The target is the phenylalanine--tRNA ligase beta subunit from a Verrucomicrobiota bacterium, possibly a single domain of it.

Target sequence: MAVLKQTSPTQVPAAPKESPATFREVGKFPAISRDIAMIVAEDLTHERIWDVIWHPTEPLLERVDFFDLFAGTEIREGKKSLAYRLTYRDRSRTLTSEEVNAAHAKIRERLRSDLCAELRE

Starting binder: QQEEEERYYRLAEFIERTYRMIARLVEKFERRIRRAIENGMSEKAAKKFVKAWENLGDFVRFYLKRAAEEFERREEELRREEEEEEEEQ

Predicted complex (target, then binder):
């Protein structure tokens, strides 16, 4: 017998999958997502792109997801194609498409001007 | 104690969401490279896919670091807000 007595692990109460936090989530205001697909220099770091998206912060921007990297012969030498999904939300109200488009346009312009990104659409 | 439990729950949700985002990205990459192989991938295209895979790995490493930092920052803000509310009581 390697261990004669072993104390039970400290029980951390597990929140049920349908916890009271789920009730608050039902009361959340809807999010609106917009994608950015762009061609950038191959050596451009994700850190630099991330910083341009988040600074200066758009108050409505809640989350940024990197969801695609394109490779293959359709992309010019020295370039790469990246896709990000930007999710916008305000905890106090439902957003209009117009204000989301305005915030999104500011971020797209920053990417174009600061990083020389070739934006699709 | 109740607040600590809620913080652990939020951490679990953060980890699960992060894992799902990364898993979907890897699945998309795998499907794309498999199709390219089936369509007769050239040596030049293969080298580009290797570089793209390395870039994906760099992103995952960076994202995990930055996302964790932002999660901690947000948790500290929530803690301060709760302390301020208790002091106003």
């Amino acid at each position: 017998m390697a261990v004669l007595k072993q104390t039970s692990p400290t029980q951390v109460p597990a929140a049920p999958k349908e916890s009271p936090a789920t009730f608050r989530e039902v009361g959340k205001f809807p999010a609106i997502s917009r994608d950015i697909a762009m061609i950038v220099a191959e050596d451009l770091t994700h850190e630099r792109i991330w910083d341009v998206i988040w600074h200066p912060t758009e108050p409505l921007l809640e989350r940024v997801d990197f969801f695609d990297l394109f490779a293959g012969t359709e992309i010019r030498e020295g370039k790469k194609s990246l896709a990000y999904r930007l999710t916008y939300r305000d905890r106090s109200r439902t957003l209009t498409s117009e204000e989301v488009n305005a915030a999104h346009a500011k971020i797209r312009e920053r990417l174009r001007s600061d990083l020389c990104a070739e934006l699709r659409e | 104690q109740q607040e600590e439990e809620e913080r652990y729950y939020r951490l679990a949700e953060f980890i699960e969401r992060t894992y799902r985002m990364i898993a979907r990205l890897v699945e998309k990459f795998e499907r794309r490279i498999r199709r390219a192989i089936e369509n007769g991938m050239s040596e030049k295209a293969a080298k580009k896919f290797v570089k793209a895979w390395e870039n994906l790995g760099d992103f995952v490493r960076f994202y995990l670091k930055r996302a964790a930092e932002e999660f901690e920052r947000r948790e500290e803000e929530l803690r301060r807000e709760e302390e301020e509310e208790e002091e106003e009581q």

All structures here are computed models, so every effect on binding is a prediction rather than a measurement.

Phe62Gln, in the binder's second helix, is predicted to strengthen binding. The phenylalanine lies against target His46, Glu47 and Trp50. Glutamine gives up Trp50 but hydrogen-bonds to the backbone of His46 and Glu47, which suggests that this site suits a polar side chain. The pose shifts, bringing binder Phe59 against target Leu44. This mutant becomes the reference.

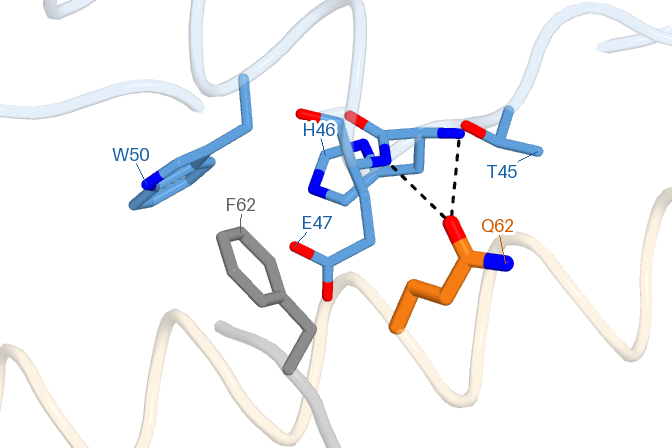
Phe62Gln beside target Thr45, His46, Glu47 and Trp50, with the old side chain gray, the new one orange and the target blue. Only one of the repeated predictions is pictured each time, with dashes for its possible hydrogen bonds; only those that persist from model to model count as bonds in the text.

Met21Phe/Ala52Leu is a much poorer predicted binder. In the reference, Met21 on the first helix rests on target Phe66, and Ala52 on the second grazes target Leu69 and Ala71. The mutant has no reliable bound model. Both replacements are bulkier, and either could crowd the interface.

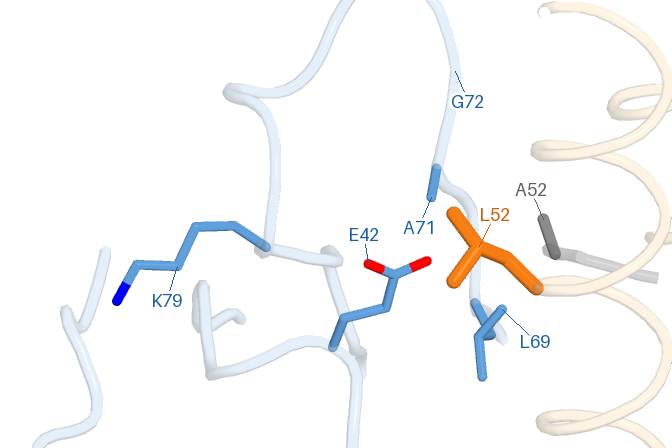
Ala52Leu, overlaid on the reference pose, near target Leu69, Ala71 and Gly72.

Glu3Leu/Glu70Arg is predicted to bind more tightly. Position 3 makes no lasting target contact as either residue. Glu70 makes none either, but Arg70 reaches target Trp50 and Trp54, whose rings suit its long, flat-ended cation. That is the likelier source of the gain, though it is not tested alone. The pose also shifts, and binder Arg17 gains a salt bridge to target Asp65. Both mutations enter the reference.

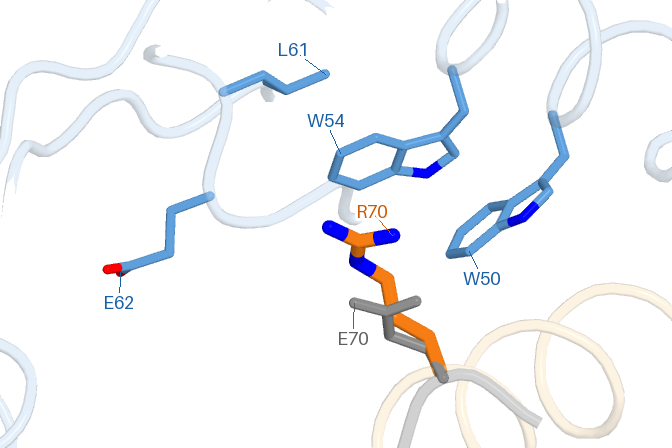
Glu70Arg with target Trp50 and Trp54.

Met21Asn/Asn55Ile/Arg66Gln is a better predicted binder. Position 21 moves from target Phe66 to Phe67. Asn55 hydrogen-bonds to target Lys80 and the Glu42 backbone, whereas isoleucine simply packs against those residues. Gln66 trades the arginine's salt bridge with target Asp51 for a hydrogen bond to His46, while staying against Glu47 and Trp50. Nearby on the binder, Lys28 exchanges a hydrogen bond to the target Phe67 backbone for a salt bridge with Asp68. No single mutation can take the credit, and all three are carried forward.

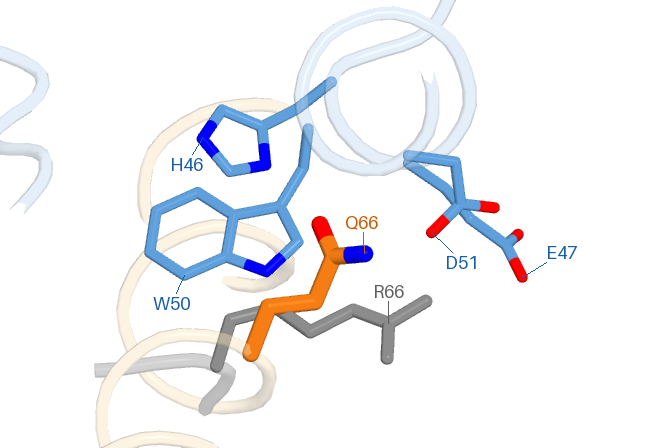
Arg66Gln among target His46, Glu47, Trp50 and Asp51.

Lys48Ser/Gln62Leu is predicted to weaken binding. Lys48, on the second helix, leans on target Thr73, which the shorter serine hardly reaches. Leu62 still touches target His46, but its side chain cannot make the glutamine's hydrogen bonds to the backbone. Either loss could matter, and the reference is unchanged.

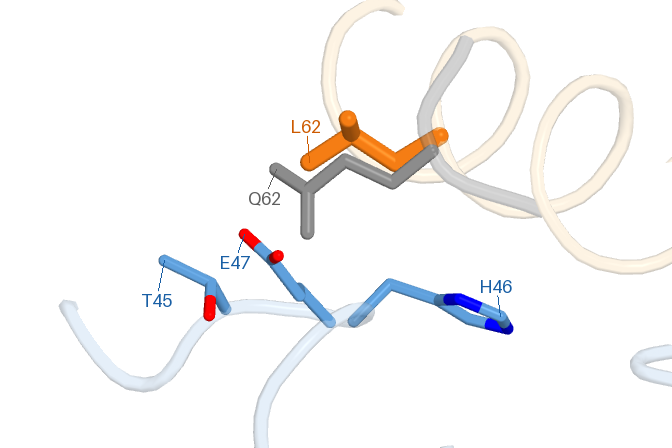
Gln62Leu next to target Thr45, His46 and Glu47.

Tyr9Trp/Gln62Leu is predicted to bind far more weakly. On the first helix, Tyr9 sits against target Phe23, while tryptophan lies against Pro16 and Pro20 instead. Leu62 again forfeits the backbone hydrogen bonds. The steeper drop hints that the tryptophan carries a cost of its own, although the mutants also differ at position 48.

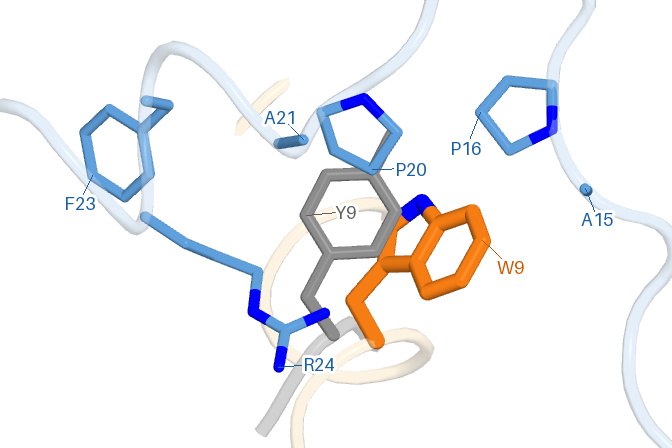
Tyr9Trp near target Pro16, Pro20 and Phe23.

Tyr9Ile/Arg17Trp/Arg32Val is predicted to be very harmful, and the mutant finds no dependable pose. All three sites are on the first helix. In the reference, Tyr9 touches target Phe23, Arg17 pairs with Asp65 despite the like charge of nearby target Arg63, and Arg32 lies on Phe70 while hydrogen-bonding to the Ala71 backbone. Tryptophan cannot form the salt bridge, and valine is short and nonpolar, but the damage cannot be apportioned.

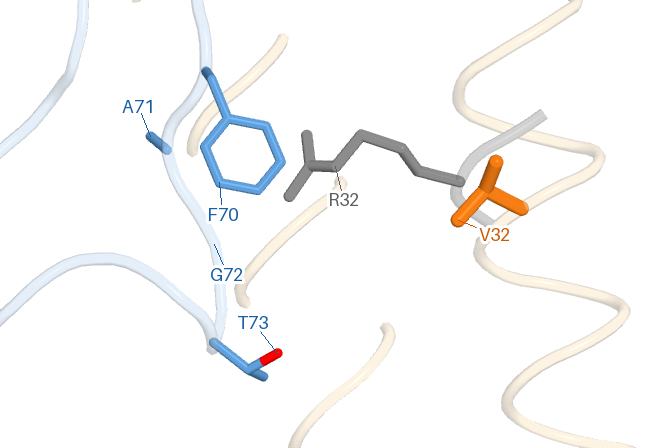
Arg32Val, overlaid on the reference pose, beside target Phe70 and Ala71.

Lys28Asp alone is predicted to weaken binding severely. The lysine, on the first helix, forms a salt bridge with target Asp68, and the mutant yields no convincing complex. Aspartate would remove that attraction and set one negative charge near another, the probable reason for the loss.

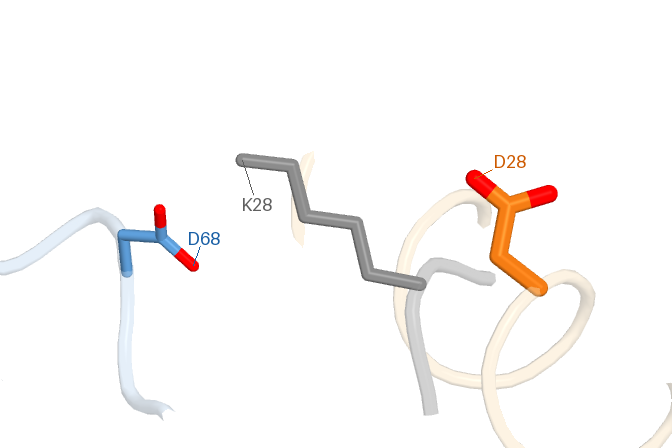
Lys28Asp, overlaid on the reference pose, with target Asp68.

Tyr8Lys/Glu16Lys/Tyr63Glu is a far poorer predicted binder, with no trustworthy pose. Tyr8 has no stable target contact, and Glu16 only brushes target Ala21. Tyr63, however, packs against target His46, Trp50, Asp65 and Phe66 and hydrogen-bonds to Asp65. Glutamate would remove the ring and put an acid beside that aspartate, making it the main suspect.

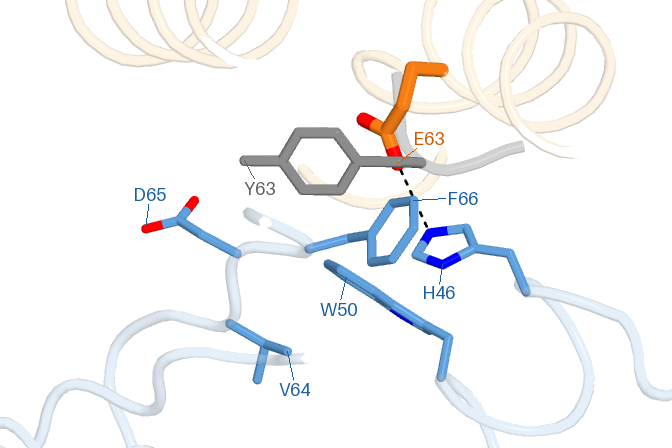
Tyr63Glu among target His46, Trp50, Asp65 and Phe66.

Tyr8Phe/Ala12Gly/Arg32Glu is also predicted to bind much more weakly, and its placement is uncertain. Neither Tyr8 nor Ala12 holds a target contact, though glycine could loosen the first helix. Glu32 cannot donate the arginine's hydrogen bond to the target Ala71 backbone, and it brings negative charge toward an acidic stretch of the target. Both mutants lacking Arg32 fare badly, but each carries other changes.

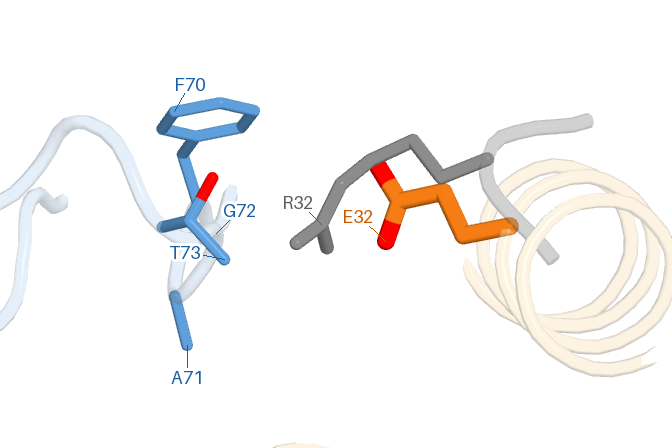
Arg32Glu beside target Phe70, Ala71, Gly72 and Thr73.

Glu6Arg/Ala52Gly is predicted to be helpful. Glu6 skims target Val26, and arginine touches Val26 and Phe23 just as lightly. Ala52 packs against target Ala71, while glycine only grazes Ala71 and Gly72. Binder Lys51 also loses a salt bridge to target Glu42. These contacts do not explain the gain, although a preference for a small residue at 52 would fit the earlier leucine mutant. The reference takes both mutations.

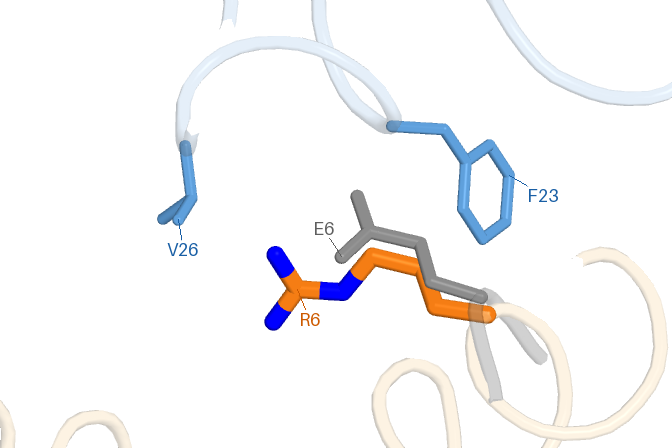
Glu6Arg near target Phe23 and Val26, with the previous binder overlaid on the new pose.

Leu25Ile/Phe29His is a poorer predicted binder. Leu25, on the first helix, lies along the target strand from Phe66 to Leu69, and isoleucine no longer reaches Leu69. Phe29 has no regular target contact, and histidine scarcely meets Leu69. The pose shifts, separating binder Ile55, Phe59 and Gln66 from target Lys80, Leu44 and Glu47, respectively. The pair is dropped.

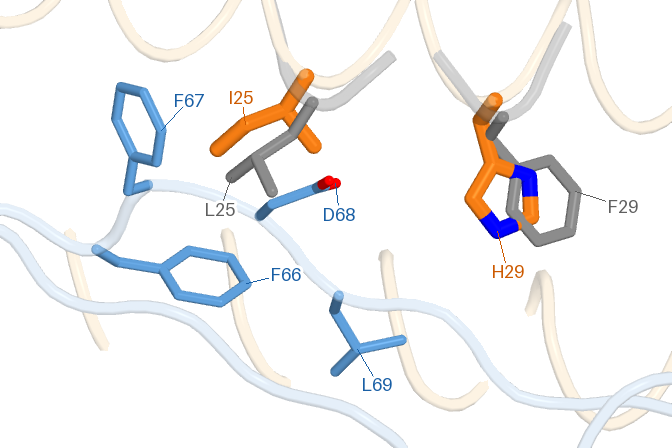
Leu25Ile/Phe29His along target Phe66 to Leu69, with the reference binder overlaid on the new pose.

Leu25Ile/Asp58Glu is predicted to be harmless, binding about as well as the reference, which stays in place. Ile25 again keeps target Phe66, Phe67 and Asp68 and loses Leu69. Neither acid at position 58 engages the target. Isoleucine therefore seems tolerable, pointing to His29 as the likelier problem in the previous mutant.

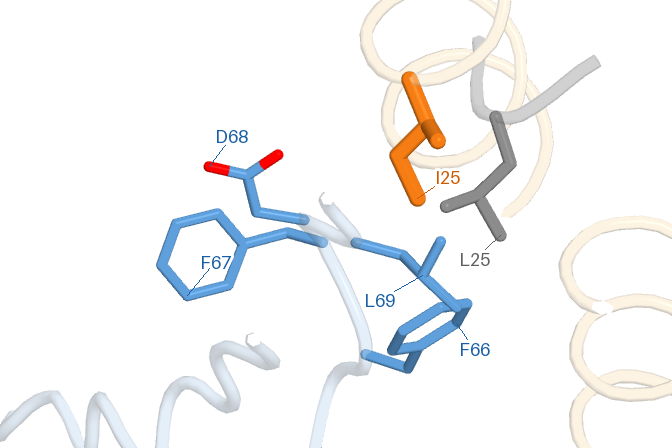
Leu25Ile against target Phe66, Phe67, Asp68 and Leu69.

Glu13Arg/Phe59Tyr/Gln62Leu is predicted to weaken binding greatly. Position 13 stays clear of the target. Phe59, on the second helix, fills a largely hydrophobic pocket formed by target Leu44, Thr45, His46, Ile49, Phe66, Leu69, Lys80 and Leu82, of which tyrosine retains only His46 and Phe66. Leu62 lacks the backbone hydrogen bonds, and the shifted pose breaks the salt bridge from binder Arg17 to target Asp65.

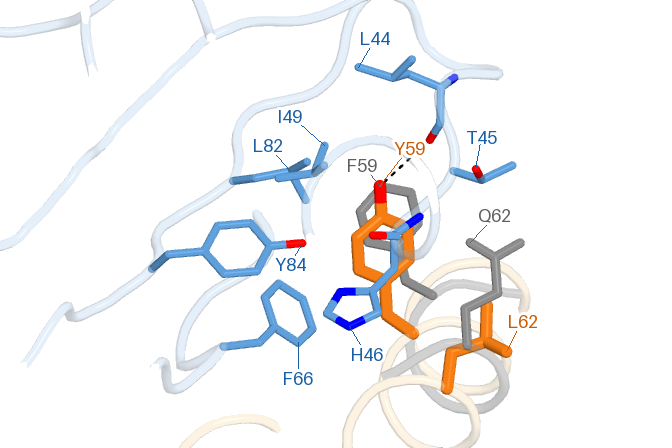
Phe59Tyr/Gln62Leu with target Leu44, His46, Ile49, Phe66 and Leu82.

Phe59Tyr by itself is a much poorer predicted binder. Here the tyrosine keeps most of the pocket and hydrogen-bonds to the backbone of target Leu44, but it no longer packs against Leu44 or Ile49. The new bond apparently cannot pay for fitting a hydroxyl into this snug, greasy site. This mutation could account for much of the previous mutant's loss.

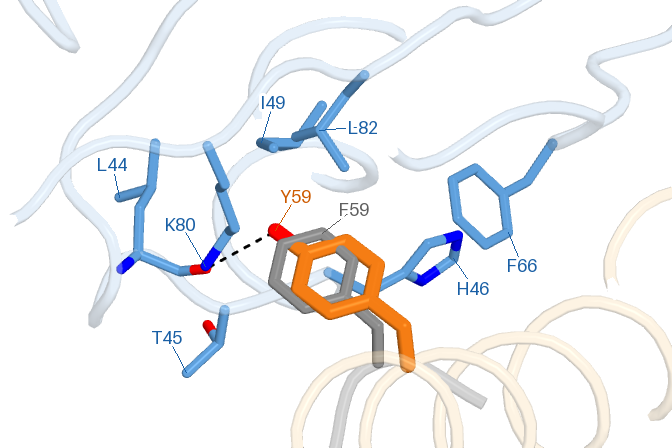
Phe59Tyr among target Leu44, Ile49, Phe66, Lys80 and Leu82.

Asn21Ile is predicted to bind more weakly. Asparagine touches target Phe67, and isoleucine adds Asp65, while binder Leu25 loses target Leu69. The extra contact brings no benefit, perhaps because it places a nonpolar group against a carboxylate. A small polar residue seems preferable, consistent with the methionine and phenylalanine versions.

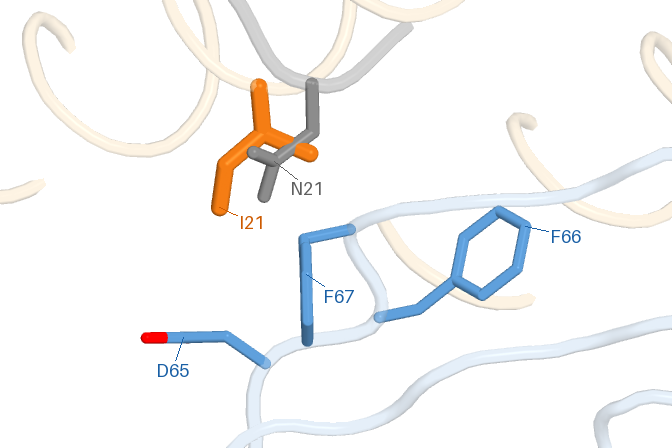
Asn21Ile beside target Asp65, Phe66 and Phe67.

Tyr63Met is predicted to be strongly harmful. Methionine keeps target His46 and Phe66 but loses Trp50 and the hydrogen bond to Asp65. The pose shifts, and binder Arg17, Leu25 and Phe59 part from target Asp65, Leu69 and Leu44, respectively. Together with the glutamate mutant, this suggests that the site wants an aromatic ring bearing a hydrogen-bond donor.

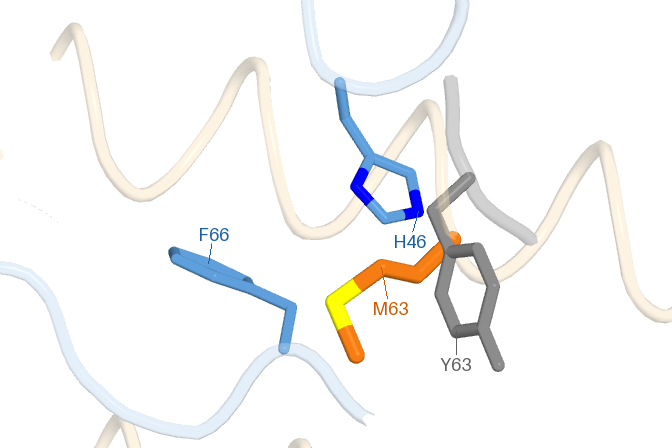
Tyr63Met with target His46 and Phe66, the reference binder overlaid on the new pose.

The best design overall is the reference reached with Glu6Arg/Ala52Gly. It is a far better predicted binder than the start, has a confidently modeled interface, and carries Glu3Leu/Glu6Arg/Met21Asn/Ala52Gly/Asn55Ile/Phe62Gln/Arg66Gln/Glu70Arg.

Final binder: QQLEERRYYRLAEFIERTYRNIARLVEKFERRIRRAIENGMSEKAAKKFVKGWEILGDFVRQYLKQAAERFERREEELRREEEEEEEEQ

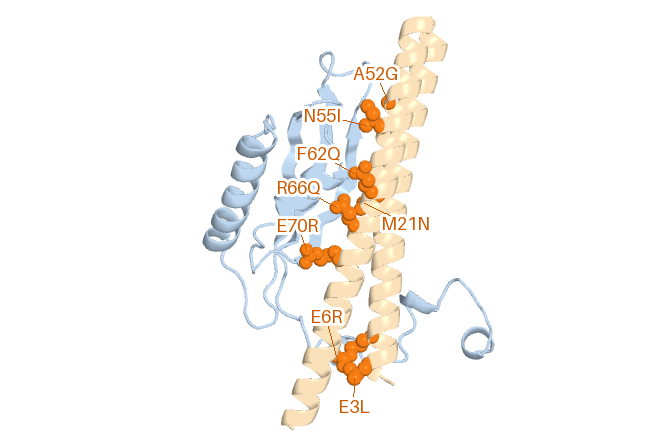
The whole final complex, with the target pale blue, the binder pale orange and side chains that differ from the start as orange spheres.

Against this target, the predictions favor a second helix anchored by Phe59 in the hydrophobic pocket, Tyr63 between target Trp50 and Asp65, and Gln62 bonded to the backbone of target His46 and Glu47. On the first helix, they favor a positive charge at 28 facing target Asp68, a small polar residue at 21, and leucine or isoleucine at 25 along the target strand.

Evidence from combined mutations also supports Arg70 on the target's tryptophans, Gln66 at target His46, Ile55 against target Glu42 and Lys80, a small residue at 52, and keeping Arg17 and Arg32. The predictions argue most clearly against a hydroxyl on the ring at 59, loss of the tyrosine at 63, an acid at 28 and isoleucine at 21, and they also disfavor a hydrophobic residue at 62.